The target is a plasmid stabilization system protein from Alphaproteobacteria: MPKPWRLTRQAERSLVEIARWTLETFGPRQAEAYEADLIARCAAIAAGEAPSQDCRRLIDPDLPEDLRFTRAGQHFIVFVEMPDQVVVVDVLHSRSDLPRRLASLGPRKDPEQH

Our starting design is an 83-residue minibinder: SKYTKAISISTARRLRAGRPPLYDSYADVLAGDPAEGGESEVDKEYAEALKEFGLTLDDVMNMSDEEFEEFKRKHFGEDWKKQ

Backbone model:
């Protein structure tokens, strides 16, 4: 039985931005299709039907152990699997600076020096 | 453009189909700290896109797939899928 899944608000914001960019670049048909594919991949992750990889092992050993990713088109879906649900925590372009972007997802004890 | 609104509404319906966000970020997931009530910036964008139709996000999420396709056809026309 597939686990329920959900997005953080940050991950949702990323998906909205991707949809807008795809709309502006390729038009509304491609934007709707690509967004649907990303969302279907989230569902597949929760169902255990998508291969995923360990961010710590493949991207940066300083990343949290529980952080995983799956490729979807030109993006990585970054998620954590909890006992009772899968939580998608961000969606990042596959050619972005992944170590830096993923490091900023973790917990913060104090505000970052700006 | 009207296509920006159509994409926003479709995205909202797909993402919120019975799974509203519980956490703001990964840090909040780790802390077990659910998001406080209130409207996020994304919620405001969805509400603004729906305002001219007199609908809430819940209204759109409760539509069947067939009802939603009819809503899109009625308000955005068939050509939005053809570009």
């Amino acid at each position: 039985m597939p686990k329920p899944w959900r997005l953080t608000r940050q991950a949702e914001r990323s998906l909205v931005e991707i949809a807008r960019w795809t709309l502006e670049t390729f038009g509304p048909r491609q934007a709707e299709a690509y967004e649907a594919d990303l969302i279907a991949r989230c569902a597949a992750i929760a169902a255990g039907e998508a291969p995923s990889q360990d961010c710590r092992r493949l991207i940066d050993p300083d990343l949290p152990e529980d952080l995983r990713f799956t490729r979807a088109g030109q993006h990585f879906i970054v998620f954590v699997e909890m006992p009772d649900q899968v939580v998608v925590v961000d969606v990042l372009h596959s050619r972005s600076d992944l170590p830096r972007r993923l490091a900023s997802l973790g917990p913060r004890k104090d505000p970052e020096q700006h | 453009s009207k296509y920006t609104k159509a994409i926003s509404i479709s995205t909202a319906r797909r993402l919120r189909a019975g799974r509203p966000p519980l956490y703001d970020s990964y840090a909040d997931v780790l802390a077990g700290d659910p998001a406080e009530g209130g409207e996020s910036e994304v919620d405001k964008e969805y509400a603004e896109a729906l305002k001219e139709f007199g609908l809430t996000l819940d209204d759109v999420m409760n539509m069947s797939d067939e009802e939603f396709e009819e809503f899109k056809r009625k308000h955005f026309g068939e050509d939005w899928k053809k570009q």

The site spans a helical face of the target, where hydrophobic L15, V16, A19, L23 and I39 lie among charged E12, R13, R20 and E32, and a neighbouring strand running from W5 to T8. The binder lays its first helix on that face and follows the strand with the loop at positions 19 to 24. Its second helix reaches target L67 and V89, and its third sits over target V16.

Every structure and binding outcome here is a computed prediction, with nothing measured. Each round changes the working design, meaning the best binder so far, and is judged against it.

What happens if we make Y3→F, R16→N and Y26→Q together? The variant scores below the starting design. Binder Y3 touched target P28, R16 paired with target E12, and Y26 nestled among target P64, L67, V89 and L105 while hydrogen-bonding to D66. Losing that enclosed ring could be costly, but the variant cannot be placed reliably, and we cannot divide the blame.

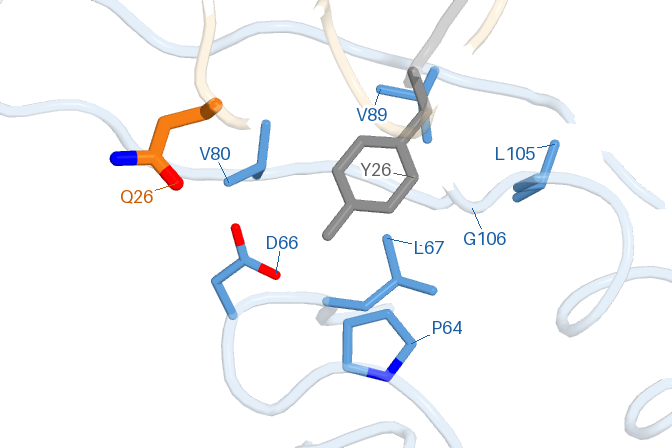
Y26→Q is overlaid on the earlier pose near target P64, D66, L67 and V89, with the old side chain gray, the new one orange and the target blue. These views use one predicted model apiece and draw its polar contacts as dashes; a bond that most other predictions lack is treated as absent in the text.

How about P20→D, V29→R and V42→R? This set scores below the working design, with an uncertain pose. Binder P20 made a backbone hydrogen bond to target R6, V29 grazed target V87, and V42 rested on target E12, R13 and V16. Long, charged arginines may fit poorly where the small valines sat, though neither is tested alone.

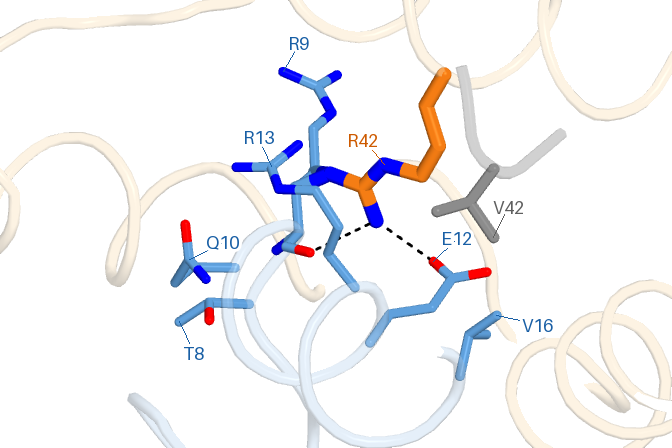
V42→R is shown beside target E12, R13 and V16.

What does a single charge reversal, R16→D, do? It scores below the working design. The arginine, in the binder's first helix, formed a salt bridge with target E12. Aspartate would put one acid near another, so repulsion is a reasonable inference, although there is no dependable pose to check it against.

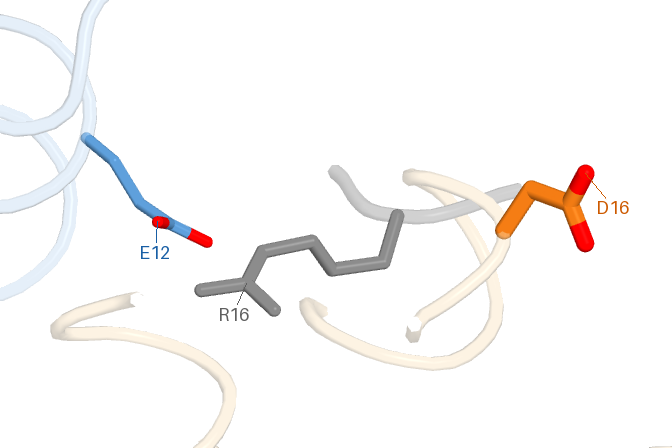
R16→D is overlaid on the earlier pose beside target E12.

Where do I7→L, Y23→S and D24→S leave us? They score below the working design. Binder I7 fitted against target A19 and L23, while Y23 and D24 both made backbone hydrogen bonds to target R9, with D24 adding a salt bridge. Serine cannot supply that charge and may loosen the loop, but the new contacts are unresolved.

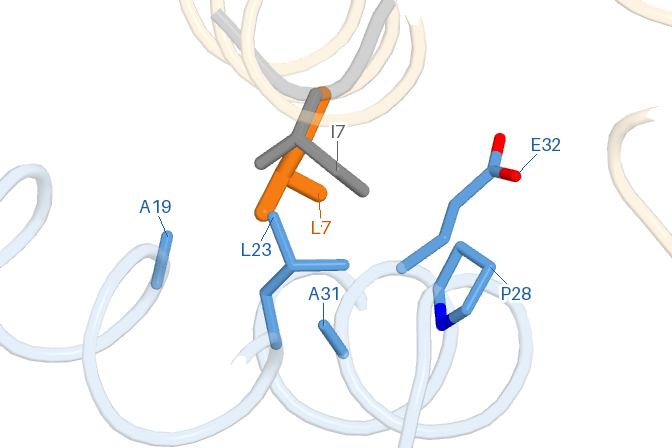
I7→L appears among target A19, L23, P28, A31 and E32.

What follows from Y46→N, in the third helix? The score is about level, so the working design stays. Tyrosine hydrogen-bonded to target E12 and lay against V16; asparagine makes no lasting contact. Elsewhere, binder T4 and S8 pick up target R20, and binder S40 bonds to target E12, which may offset the loss.

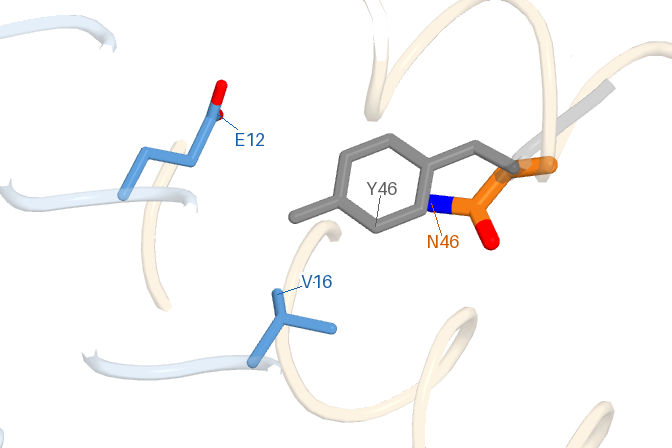
Y46→N is shown with target E12 and V16.

And if we combine R19→W, S25→G and V42→Y? The variant scores about the same and is not kept. Binder R19 lay on target W5 and R6, whereas tryptophan only brushes target E12, and position 25 remains marginal. The new Y42 covers target E12, R13 and V16 as valine did, suggesting room for a larger uncharged group. Binder R16 also loses its salt bridge, so that pairing looks dispensable here.

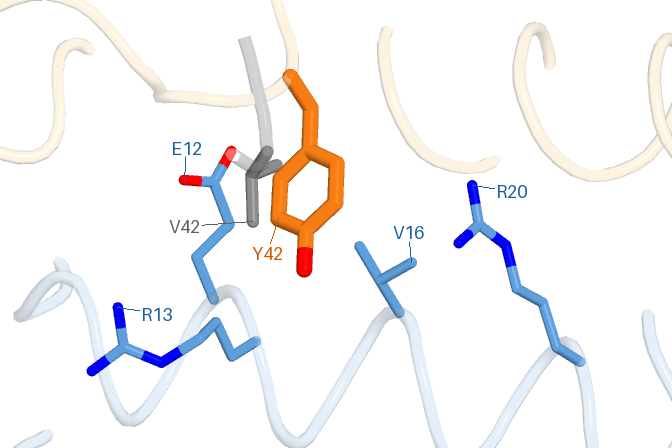
V42→Y is drawn against target E12, R13, V16 and R20.

How do V29→W, E36→M and D43→Q fare? Together they score below the working design. All three original residues were peripheral, with binder V29 near target M82 and V87 and both acids near target R9. Crowding by tryptophan or the loss of negative charge might matter, but without a trustworthy pose those faint contacts explain little.

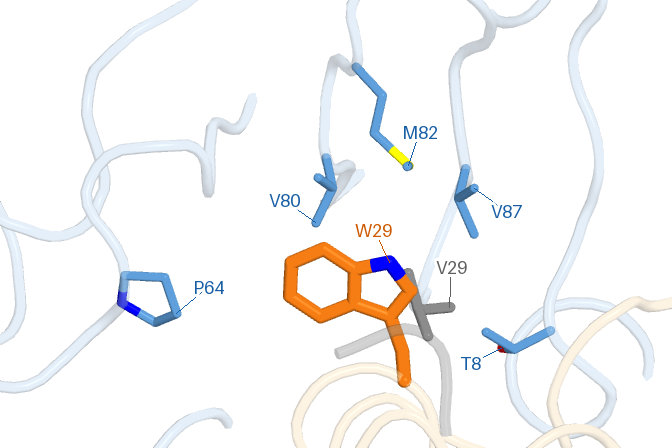
V29→W appears near target T8, V80, M82 and V87.

What would you expect of R16→H, L22→Y and Q83→F? The result scores below the working design, and its placement is doubtful. Previously, binder R16 paired with target E12, L22 leaned on target R6, and the terminal Q83 met target R29. Mostly neutral histidine is a poor stand-in for arginine, but either of the other new rings could also be responsible.

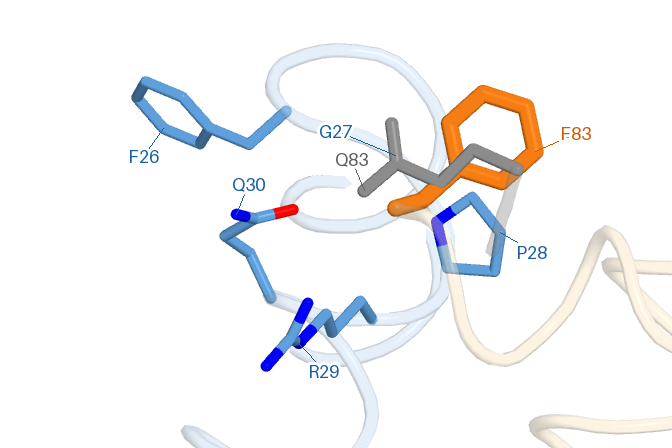
Q83→F is shown beside target F26 through Q30.

What about D43→L with E45→F, both in the third helix? This pair scores below the working design. The binder's acids only skimmed target R9 and V16, respectively, and no clear pose emerges for their replacements. Perhaps hydrophobic groups are ill suited to an edge bordered by target arginines.

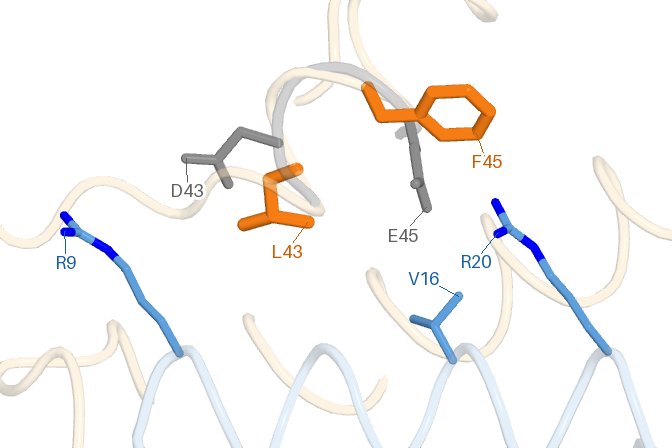
D43→L and E45→F are drawn with target R9, V16 and R20.

Does W80→N, in the binder's tail, move the score? Hardly at all, and the working design stands. Tryptophan rested on target P28 and E32, while asparagine finds no regular partner. New contacts from binder T4 to target R20 and from binder D43 to target R9 may compensate.

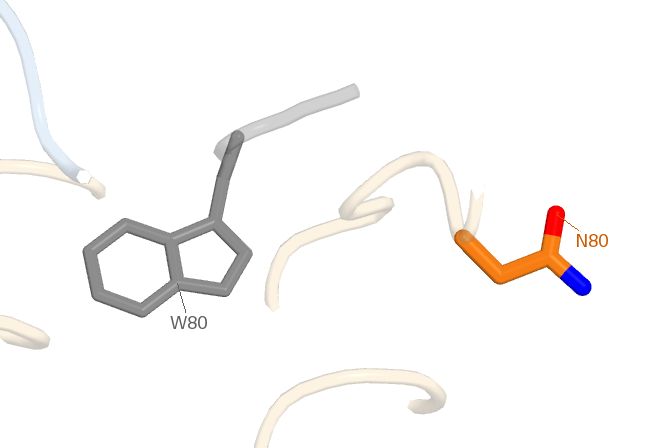
W80→N is shown with the old binder laid onto the new pose and no target residue close enough to draw.

What comes of K72→H, in the fifth helix? It scores about even with the working design and is set aside. Lysine's salt bridge to target E32 disappears, and histidine makes no steady contact. Binder S10 now hydrogen-bonds to that glutamate, which suggests it can change partners at little cost.

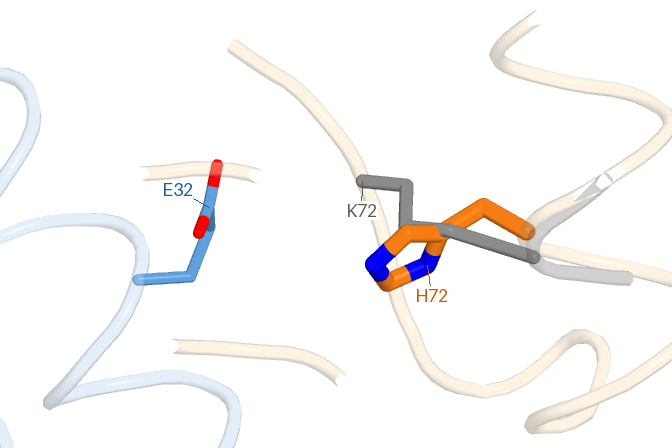
K72→H appears with target E32.

What does Y3→F do on its own? The score is essentially unchanged, so tyrosine stays. Without its hydroxyl, the ring shifts from target P28 to L23. Binder R14 loses its bridge to target E32, while binder T4 and S8 gain target R20. The first round's drop therefore probably involved its other changes.

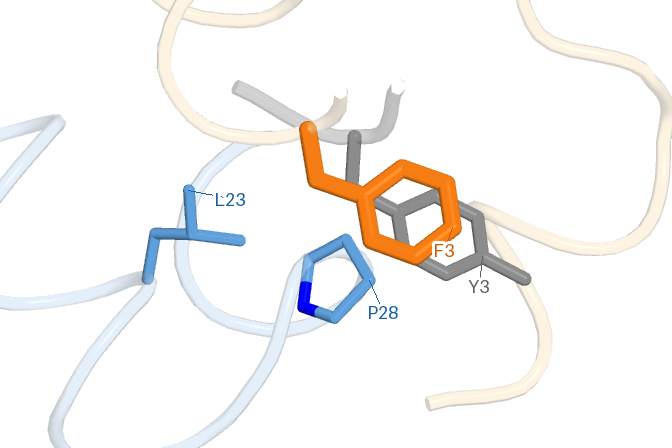
Y3→F is shown with target L23 and P28.

Where do A27→E and E36→A land? They score roughly level, and neither is retained. Binder A27 had a backbone hydrogen bond to target L105 and touched P107, while binder E36 lay at the fringe of target R9. Neither replacement holds a contact, and binder L30 also leaves target P107, so this end of the site seems to contribute little.

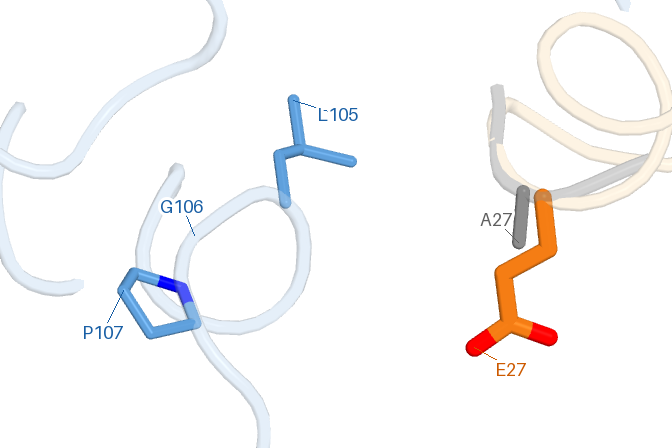
A27→E is drawn beside target L105, G106 and P107.

How does the design respond to Y23→T with A35→D? It scores below the working design and has no well-defined pose. Binder A35 scarcely reached target R9, but binder Y23 was joined to that residue backbone to backbone. Threonine has the same backbone groups, yet its short, branched side chain may favor another loop shape.

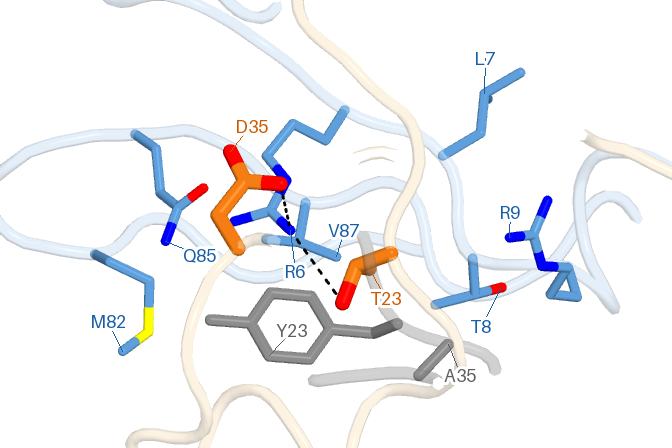
Y23→T and A35→D appear with target R6 through R9, M82, Q85 and V87.

And Y23→R alone? This, too, scores below the working design, and we cannot tell whether the backbone bond to target R9 survives. Serine, threonine and arginine have now each appeared here in a lower-scoring variant. Only arginine is isolated, but all three fit the idea that tyrosine helps seat the loop.

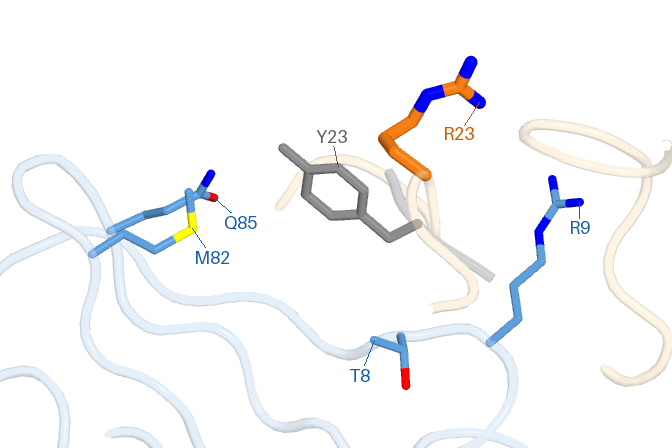
Y23→R is overlaid on the earlier pose near target T8, R9, M82 and Q85.

What do R19→M, V42→K and D43→Q produce? A variant that scores far below the working design, with no reliable placement. Binder R19 had lain along target W5 and R6, V42 against target E12, R13 and V16, and D43 loosely by target R9. Adding a positive charge and removing a negative one near those target arginines may be unfavorable, echoing V42→R, but the individual effects remain unknown.

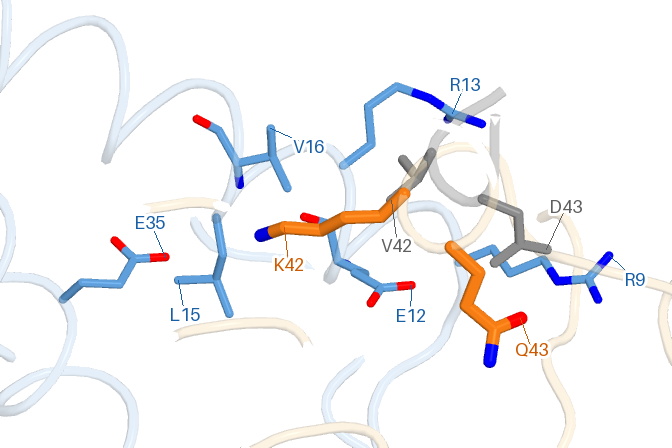
V42→K and D43→Q are overlaid on the earlier pose near target R9, E12, R13 and V16.

What happens with G18→N, P21→G and K81→R? The variant scores far above the working design and takes its place. Binder N18 reaches target W5 and I39, where glycine had no steady contact. Binder P21 rested on target R9; G21 instead forms backbone hydrogen bonds with target W5 and L7. In the tail, K81 only grazed target R29, whereas R81 bonds to its backbone and forms a salt bridge with target E32.

Glycine offers flexibility and the backbone NH that proline lacks, which plausibly lets the loop pair with the target's strand. Still, the three changes arrive together, and the gain belongs to the set.

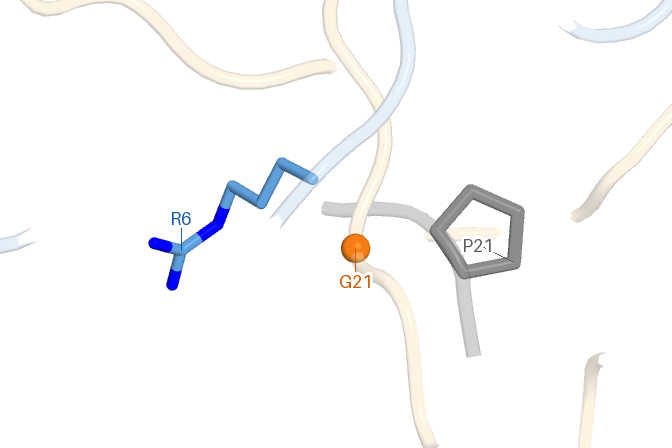
P21→G is shown near target R6, with the old binder laid onto the new pose.

What does P20→D do on this background? It scores above the working design and is carried forward. Proline simply lay against target W5. Aspartate hydrogen-bonds to that residue's backbone, including through its own backbone, and touches target P4 and R6, although binder N18 lets go of target W5. Freeing another backbone NH may improve the strand pairing. The same change was part of a losing set in the second round, so a group's outcome need not hold for each member.

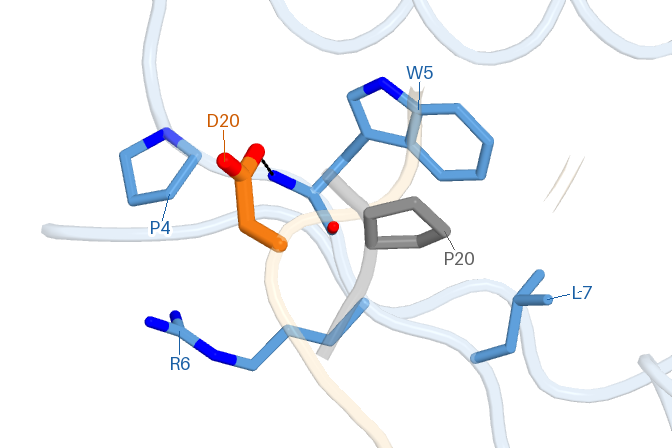
P20→D is drawn with target P4, W5, R6 and L7.

How about L57→I with K72→L? The pair scores above the working design, and both are kept. Position 57, in the fourth helix, has no steady target contact before or after, and L72 gives up lysine's salt bridge to target E32. Binder T11 gains target A19, but the contacts do not really explain the improvement. An effect on the binder's own packing is possible.

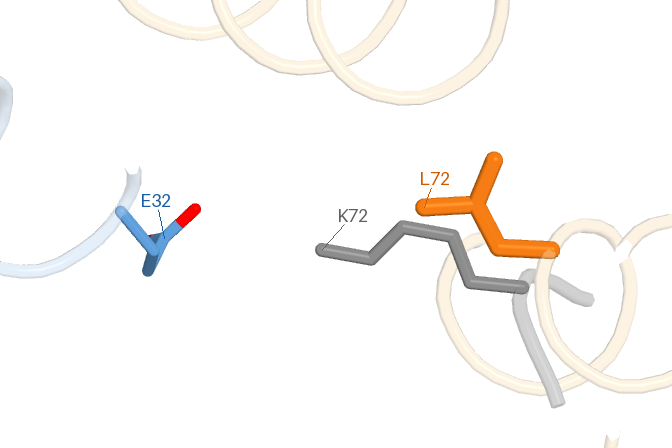
K72→L is shown with target E32.

That gives us the best design of the run, which carries G18→N, P20→D, P21→G, L57→I, K72→L and K81→R and scores far above the start, with a confidently predicted interface: SKYTKAISISTARRLRANRDGLYDSYADVLAGDPAEGGESEVDKEYAEALKEFGLTIDDVMNMSDEEFEEFLRKHFGEDWRKQ

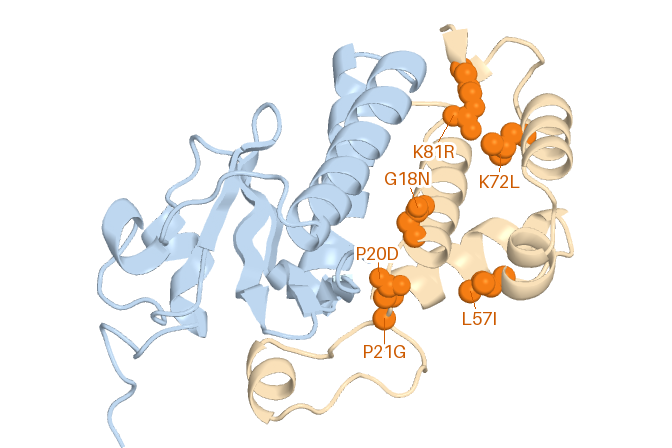
The final complex has the target in pale blue, the binder in pale orange and the side chains that differ from the start as orange spheres.

So what does this target want from a binder? The predictions favor a loop that pairs backbone to backbone with target W5, L7 and R9, with aspartate and glycine at binder positions 20 and 21 in place of prolines. They also favor tyrosine at 23, which ends up against target R6, Q85 and V87, next to an acidic D24 on the binder that pairs with target R9.

Around that loop, the favored design covers the target's helical face with I7, T11, L15 and N18, sets aromatic Y26 among target P64, L67 and V89, and keeps an uncharged residue at binder position 42. Binder R14 and R81 supply positive charge for target E32, while position 72 can do without it. Much of this rests on modelled contacts and grouped changes, and the rings at binder positions 46 and 80 can each go with little predicted effect.

The predictions argue most directly against aspartate at binder position 16 and arginine at 23. More tentatively, they disfavor a positive charge at 42, a bulky residue at 29, and removing the acids at 24, 43 and 45, which lie near the target's arginines.